An antibody at this site had to deal with two kinds of chemistry side by side: nonpolar side chains that favor burial, and acidic ones that are costly to strip of water. The target was a helix-turn-helix domain-containing protein from Streptomycetaceae, possibly represented by just one domain.

Target sequence: MSRAQLTGLAAPKHRKLATAQELADYCGVPLATVYQWSHRGGGPRMIKVGRHLRARWEDIERWLDEQAIDAA

Starting antibody Fv: VH: EVQLVQSGAEVKKPGESLKISCKGSGYDFRVYLIGWVRQMPGKGLEWMGIIIPRLDETRYSPSFQGQVTISADKSITTAYLQWSSLKASDTAMYYCARVNPFIGEKAFDLWGQGTLVTVSS VL: DIVMTQTPLSSPVTLGQPASISCRSSQSLVKKKGKNVLSWLQQRPGQPPRLLIYEASNRFSGVPDRFSGSGAGTDFTLKISRVEAEDVGVYYCMQNKEYPKTFGGGTKVEIK

In silico complex, binder last:
């Protein structure tokens, strides 16, 4: 395994934080719905970075799986 | 256009295998779940089971567990309902229907046109 | 399993008159945040079902306002304020609260 693979020079997408718009697009919901989740609950775990709403992709994926299983 | 399109009507004999399809288009197939519903002639609706395409996971009604196989192929946005050995009692209309799990509308909001399966000797 | 019981089995109605359909569940359909996870479907003759009402009382997109849903817990009602010829068909309630999902037995609405 190369040093670049071990050091994560091409970081996995799950380490990158999603913006509110990226979360909305991924779930197929309006951006306003994502902000409602932040305000009233009901979405994936979210983090504020300054004034900006962010989420880890691994938390988004976990939450999506939970919603799908609950709906099944 | 957002739609579920099912494969055509089938006439089969007892003991034969069958796989019917439900193709979703006009929406993100991975976001939604696909359920299958049976309607025997002149009867009501029966929930058969559901697949979560993004997880490749299924749940079956206890009445249908072991009787059918539900599957999906995300690459062609298609769900399937499958019998290994048909019985005359499988004669029915079969519907696929979709559920959005992320919004409070966890109802079947879109239905396929149905596939009539007739099993007789 | 949650048993869904519909009454009446058949509802002959004069054009322009109201129709009322009852659905009773064997267990409460209230879920987190107080939502009643109950939907109403319409199946016109020779057609697939279509969604009319979700969460007991919310009309789905494109559904005329003569359809209304009400109720909570275990008792739910679908009303058609003024029945039209296109409303002929079978109406089903469905719970999506628990696995396995279950339907009511259906109520046939017809013009007399």
């Amino acid at each position: 395994m190369s040093r670049a693979q071990l050091t994560g020079l091409a970081a996995p997408k799950h380490r990158k934080l999603a913006t509110a718009q990226e979360l909305a697009d991924y779930c197929g919901v309006p951006l306003a719905t994502v902000y409602q989740w932040s305000h009233r609950g009901g979405g994936p775990r979210m983090i504020k970075v300054g004034r900006h709403l962010r989420a880890r992709w691994e938390d988004i994926e976990r939450w999506l799986d939970e919603q799908a299983i609950d709906a099944a | 256009e957002v739609q579920l399109v099912q494969s055509g009507a089938e006439v089969k004999k007892p003991g034969e295998s069958l796989k019917i399809s439900c193709k979703g288009s006009g929406y993100d197939f991975r976001v939604y779940l696909i359920g299958w519903v049976r309607q025997m002639p002149g009867k009501g609706l029966e929930w058969m089971g559901i697949i979560i395409p993004r997880l490749d996971e299924t749940r079956y009604s206890p009445s249908f567990q072991g009787q059918v196989t539900i599957s999906a192929d995300k690459s062609i946005t298609t769900a399937y309902l499958q019998w290994s050995s048909l019985k005359a009692s499988d004669t029915a209309m079969y519907y696929c229907a979709r559920v959005n799990p992320f919004i409070g509308e966890k109802a079947f909001d879109l239905w396929g046109q149905g596939t009539l399966v007739t099993v007789s000797s | 399993d949650i048993v869904m019981t519909q009454t009446p089995l058949s509802s002959p109605v004069t054009l322009g008159q109201p129709a009322s359909i009852s659905c009773r569940s064997s267990q409460s359909l209230v879920k987190k945040k107080g939502k009643n996870v109950l939907s109403w479907l319409q199946q016109r003759p020779g057609q697939p079902p279509r969604l009319l009402i979700y969460e007991a009382s919310n009309r789905f997109s494109g559904v005329p306002d003569r359809f209304s849903g009400s109720g909570a817990g275990t008792d739910f009602t679908l009303k058609i304020s003024r029945v039209e010829a296109e409303d002929v068909g079978v109406y089903y309630c469905m719970q999506n609260k628990e696995y396995p999902k279950t339907f009511g037995g259906g109520t046939k609405v017809e013009i007399k």

All structures and binding outcomes described here were computed, not measured. Antibody residues carry the prefix H: (heavy) or L: (light) and are numbered sequentially along each chain, while residues without a prefix belong to the target.

At the start, the heavy-chain loops lay against the target's C-terminal helix. H:Leu33, H:Ile50 and H:Ile52 gathered around Ala68, Ala71 and Ala72. H:Arg54 formed salt bridges with Glu61 and Asp65, and both H:Lys106 and L:Lys31 paired with Asp70.

The first step, H:I50Y in CDR-H2, underperformed the starting design in silico. The isoleucine had rested against Ala72, and the tyrosine variant could not be placed reliably on the target. A phenol ring may have been too bulky there, and the start remained the parent.

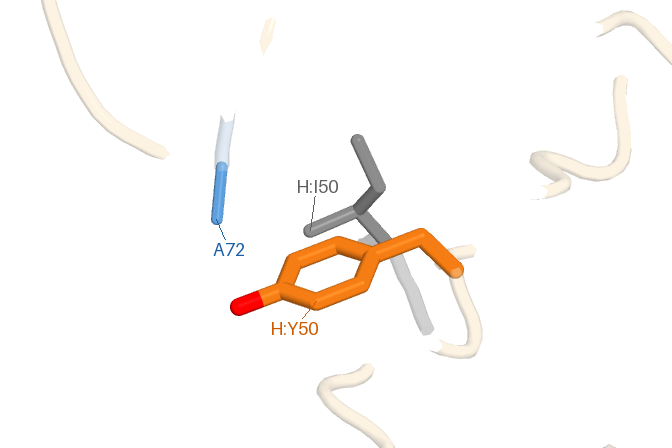
H:I50Y beside Ala72, with the old side chain in gray, the new one in orange and the target in blue. These views use one predicted model apiece and draw its polar contacts as dashes; only those that persist from model to model count as bonds in the text.

H:I52R, in the same loop, was predicted to impair binding. H:Ile52 had covered Ala68, Ile69 and Ala72, whose side chains offered nothing to compensate a buried charge. That mismatch was a plausible cause, although the variant gave no dependable structure to confirm it. Isoleucine stayed.

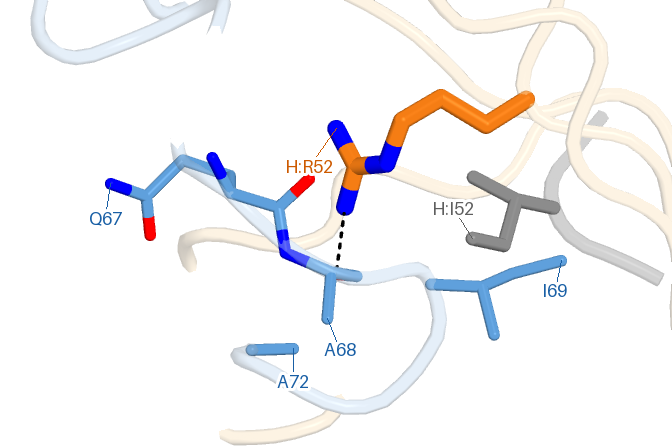
H:I52R with Gln67, Ala68, Ile69 and Ala72.

With H:I52W, the modelled interaction got weaker than the parent's. Tryptophan is largely nonpolar, but its rigid double ring needs much more room than the isoleucine had occupied against the helix. The binding geometry was again uncertain, so crowding was only an inference. The change was dropped.

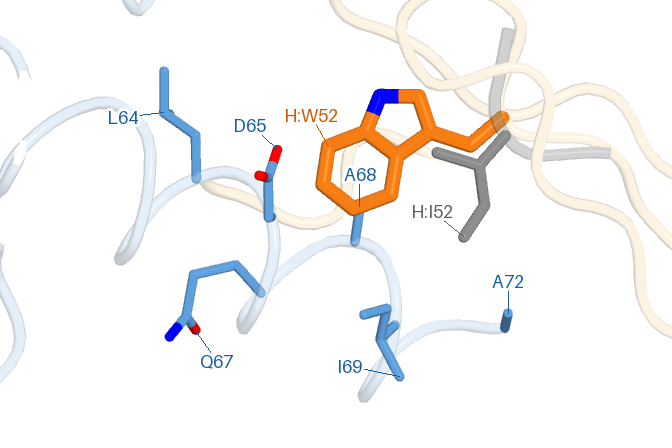
H:I52W laid onto the parent's pose, near Leu64, Ala68, Ile69 and Ala72.

H:P101I in CDR-H3 outperformed the parent in silico and was carried forward. Isoleucine leaned on Gln67 just as proline had, while the neighboring H:Phe102 gained a contact with Val29. Removing proline's backbone constraint may have let the loop settle differently against the target.

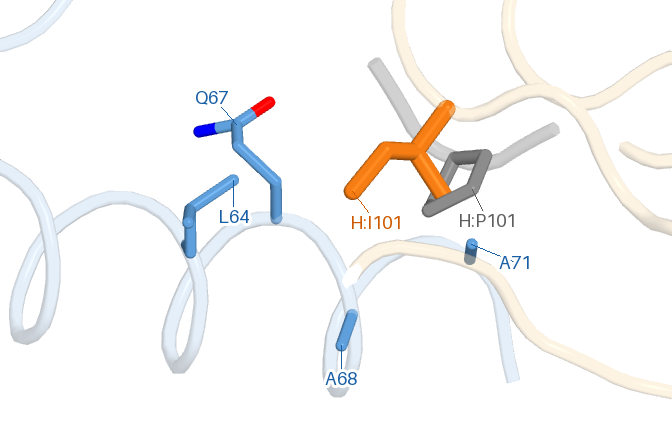
H:P101I with Leu64, Gln67, Ala68 and Ala71.

The next step combined H:V31L and H:L33D in CDR-H1, and was predicted to impair binding severely. In the parent, H:Val31 had touched Tyr26 and Leu64, and H:Leu33 had spanned Ala68, Ala71 and Ala72. No trustworthy pose emerged for the variant. A carboxylate among those methyl groups would probably be costly, but the effects of the two changes could not be separated, and neither was kept.

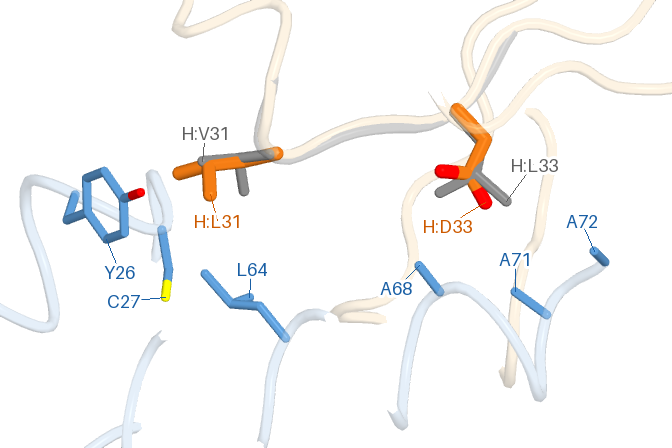
H:V31L and H:L33D laid onto the parent's pose, with Tyr26, Leu64, Ala68, Ala71 and Ala72.

H:I52M underperformed in silico and was set aside. Methionine reached Ala68 and Ala72, as isoleucine did in this parent, but H:Leu33 lost contact with Ala72. Together with the arginine and tryptophan results, this suggested that the position needed isoleucine's compact, branched shape as well as its hydrophobicity.

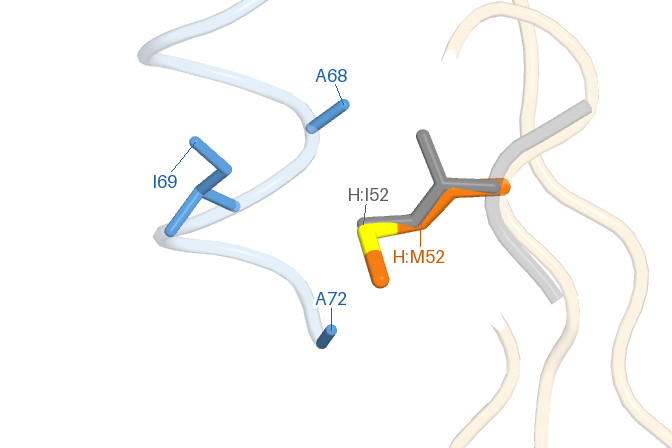
H:I52M against Ala68, Ile69 and Ala72.

H:F102I in CDR-H3 was predicted to improve binding, and the variant became the parent. Phenylalanine had occupied a hydrophobic patch formed by Cys27, Val29, Trp37, Trp63 and Leu64, and isoleucine retained all of these partners except Val29. Elsewhere, H:Arg30 met Tyr26, H:Arg54 met Ala68, and H:Arg59 hydrogen-bonded to the Ile69 backbone. In exchange, H:Val31 eased away from Tyr26 and H:Tyr32 lost its hydrogen bond to the Cys27 backbone. The benefit may therefore have come from a wider resettling of the interface.

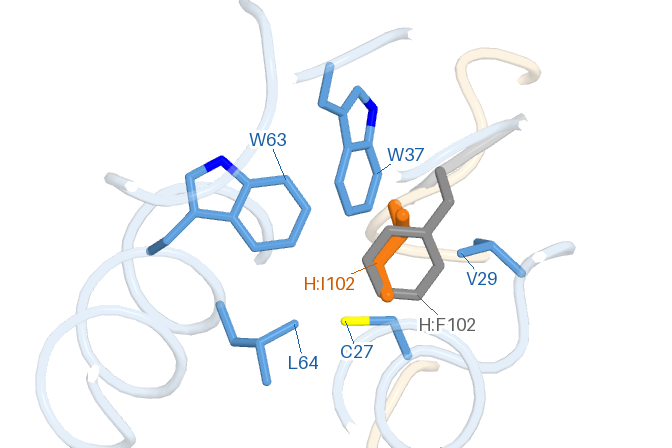
H:F102I among Cys27, Val29, Trp37, Trp63 and Leu64.

H:D28N in CDR-H1 left predicted binding essentially unchanged. Aspartate had only grazed Tyr26, whereas asparagine, whose amide can donate a hydrogen bond, bonded to its backbone. H:Val31 packed against Tyr26 and Leu64 and H:Tyr32 recovered its bond to Cys27, but the arginine contacts gained in the previous step disappeared. The gains and losses apparently cancelled, and the parent stood.

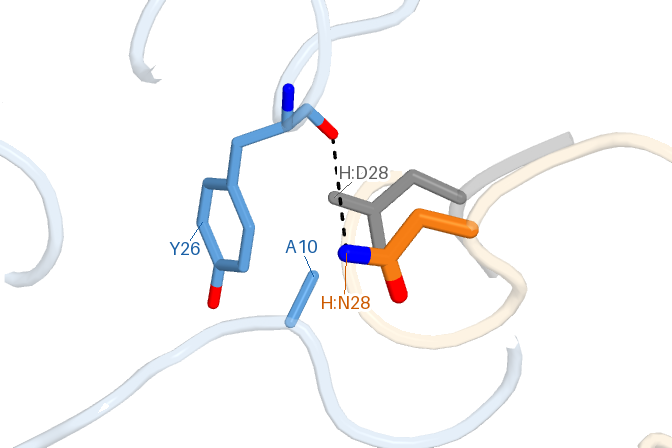
H:D28N near Ala10 and Tyr26, with the parent laid onto the variant's pose.

After H:N100I in CDR-H3, the modelled interaction got much weaker. The asparagine had merely brushed Ala71, and isoleucine made no consistent contact with the target. H:Lys106 gained a hydrogen bond to Gln67, but H:Ile52 lost Ala68, H:Ile102 lost Leu64, and H:Arg59 lost its bond to Ile69. The position's own contacts did not explain so large an effect. The asparagine, which was retained, may have supported the shape of the loop.

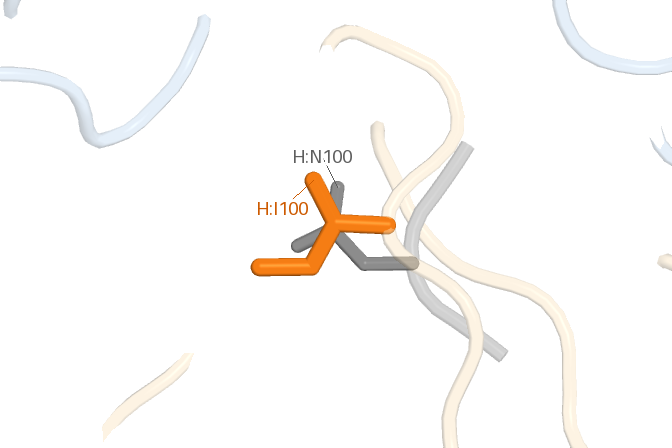
H:N100I, with no target residue close enough to be drawn.

H:V31E was predicted to impair binding and was not kept. Both valine and glutamate only skimmed Tyr26 and Cys27 in this background, but H:Arg54 lost its packing against Ala68, as did H:Ile101 against Gln67. The added charge found no partner and may have unsettled the surrounding fit.

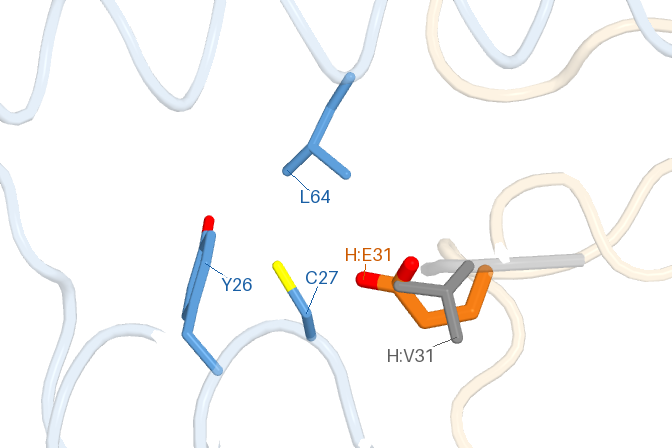
H:V31E near Tyr26, Cys27 and Leu64.

Pairing H:D28N with L:Y99L in CDR-L3 gave a design that ran about level with the parent in silico. H:Asn28 again bonded to the Tyr26 backbone, with the same shifts in CDR-H1. L:Leu99 reached Ala72, where tyrosine had made no lasting contact, while H:Ile52 lost Ala68 and H:Arg59 lost its bond to Ile69. New contacts at the rim seemed to displace others, and neither change was adopted at this step.

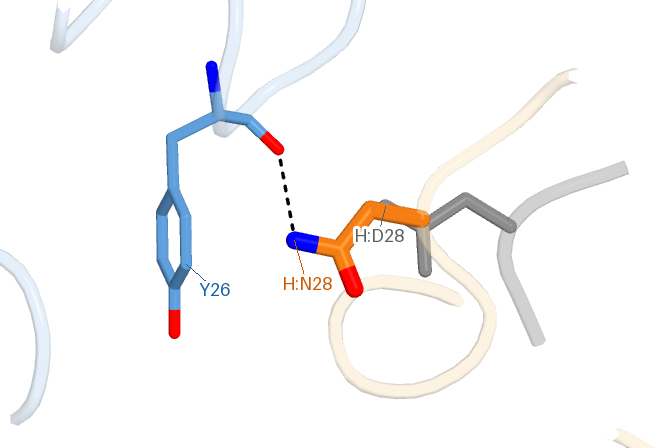
H:D28N, from the paired change, beside Tyr26.

H:I102F and H:K106G together outperformed the parent in silico, and both were carried forward. The restored phenylalanine regained Val29, and the contacts of H:Val31 and H:Tyr32 returned in place of the arginine contacts that had accompanied H:Ile102. Glycine gave up lysine's salt bridge with Asp70 and kept only a faint touch on Ala71.

This design differed from the earlier H:P101I parent by H:K106G alone and ranked above it, so glycine was favorable alongside H:Phe102. An exposed salt bridge often contributes little, and removing the long side chain may have given CDR-H3 room or flexibility that mattered more.

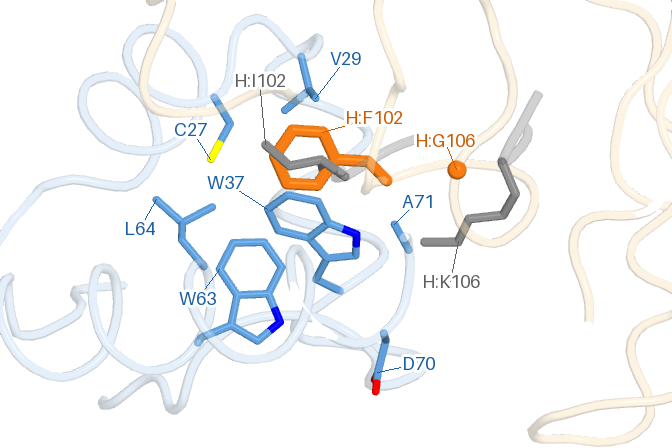
H:I102F and H:K106G with Cys27, Val29, Trp37, Trp63, Leu64, Asp70 and Ala71.

With H:I101P and L:Y99L, the modelled interaction got stronger, making this variant the parent. Proline held on to Gln67 but lacked isoleucine's contact with Ala71, and leucine, like the tyrosine before it, lay only loosely against Ala72. Meanwhile, H:Arg54 packed against Ala68 and L:Lys101 hydrogen-bonded to the Ala72 backbone. Neither change could be credited alone. Since isoleucine had earlier been preferred to proline and L:Y99L had seemed neutral, their effects probably depended on the surrounding sequence.

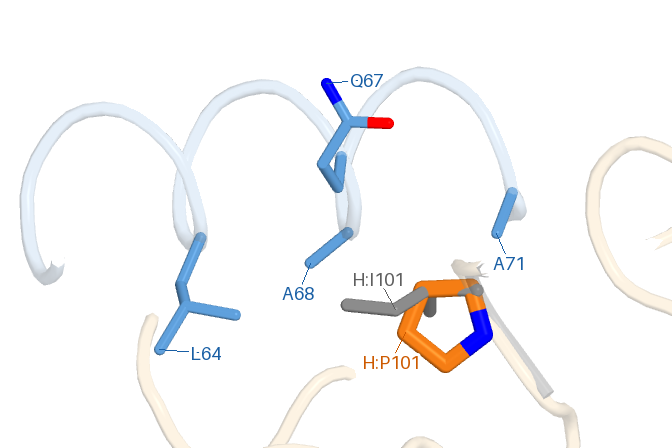
H:I101P with Leu64, Gln67, Ala68 and Ala71.

The CDR-H1 pair H:Y32R and H:L33T underperformed by a wide margin in silico and was discarded. Arginine bonded to the backbones of Cys27 and Gly28 but lacked tyrosine's packing against Cys27. Threonine no longer held Ala68, Ala71 or Ala72, and H:Ile52 also came away from the helix. Gains elsewhere, including L:Leu99 against Ala72, did not compensate. Uncovering the alanines was a likely cause, though the step did not isolate it.

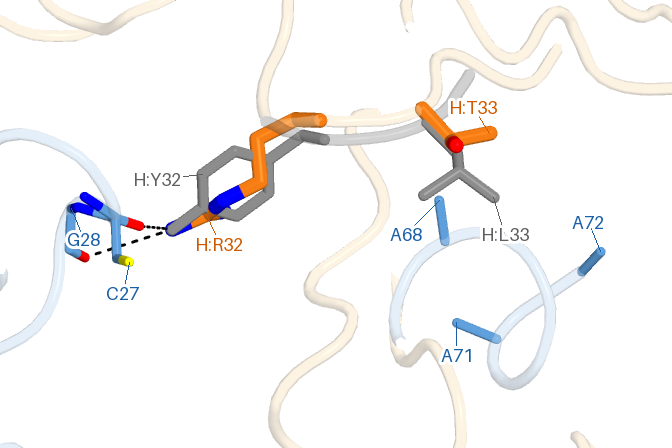
H:Y32R and H:L33T with Cys27, Gly28, Ala68, Ala71 and Ala72.

H:R54S in CDR-H2 was predicted to impair binding greatly. Arginine had formed salt bridges with Glu61 and Asp65, bonded to the Glu61 backbone, and lain across Leu64 and Ala68. Serine scarcely reached Asp65, and a new contact between H:Ile52 and Ile69 did not make up the difference. This acidic stretch appeared to suit arginine's combination of length and positive charge, and arginine stayed.

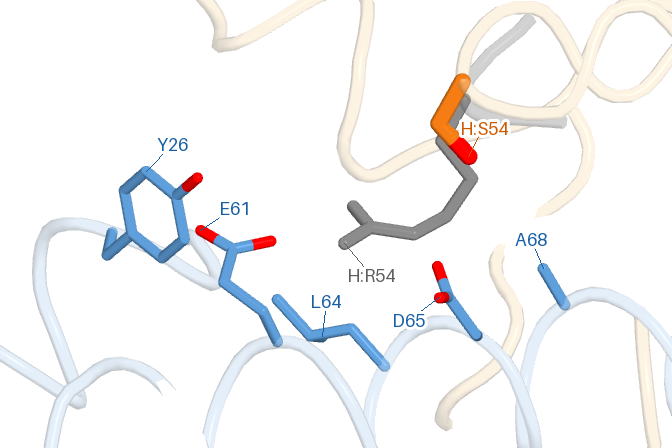
H:R54S with Tyr26, Glu61, Leu64, Asp65 and Ala68.

H:V31S made the modelled interaction much weaker, so the parent was retained. Serine exchanged valine's packing against Tyr26 and Leu64 for a hydrogen bond to the Tyr26 backbone, and H:Ile52 lost Ala68. As with glutamate, a polar group seemed a poor substitute for a small hydrophobic one, even when it found a bonding partner.

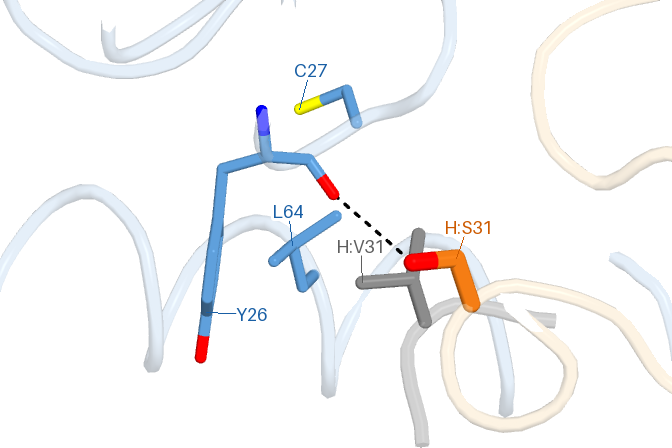
H:V31S near Tyr26, Cys27 and Leu64.

The best design in the series was the one produced by the H:I101P and L:Y99L step, and it far outperformed the start in silico. Because H:Pro101 and H:Phe102 had both been restored, it differed from the start only by H:K106G and L:Y99L.

Its sequence was: VH: EVQLVQSGAEVKKPGESLKISCKGSGYDFRVYLIGWVRQMPGKGLEWMGIIIPRLDETRYSPSFQGQVTISADKSITTAYLQWSSLKASDTAMYYCARVNPFIGEGAFDLWGQGTLVTVSS VL: DIVMTQTPLSSPVTLGQPASISCRSSQSLVKKKGKNVLSWLQQRPGQPPRLLIYEASNRFSGVPDRFSGSGAGTDFTLKISRVEAEDVGVYYCMQNKELPKTFGGGTKVEIK

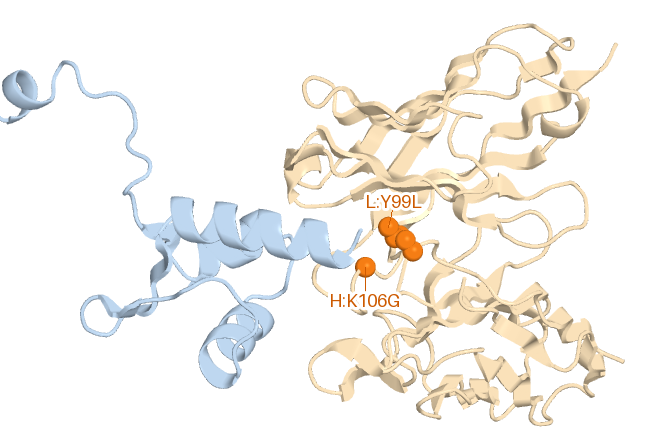
The whole final complex, with the target in pale blue, the antibody in pale orange, and H:K106G and L:Y99L marked by orange spheres.

The final interface was modelled with confidence, and the predictions favored close nonpolar packing anchored by a long, positive side chain. H:Leu33, H:Ile50 and H:Ile52 supplied branched aliphatic cover for Ala68, Ala71 and Ala72, while H:Arg54 engaged Glu61 and Asp65. The small, hydrophobic H:Val31 fitted against Tyr26 and Leu64, and H:Tyr32 both packed against and bonded to Cys27. The patch around Trp37 and Trp63 accepted phenylalanine or isoleucine at H:102. Elsewhere in CDR-H3, the predictions favored asparagine at H:100 and, alongside H:Phe102, glycine at H:106, with L:Lys32 pairing with Asp70 in the final model.

The predictions argued against bulky, charged or flexible replacements at H:52, tyrosine at H:50, polar side chains at H:31, isoleucine at H:100 and the loss of H:Arg54. Polar residues at H:33 also looked unfavorable, although they were tried only alongside other changes. Overall, the modelled site favored keeping its nonpolar surfaces covered over adding hydrogen bonds along the edge at Tyr26 and Gly28.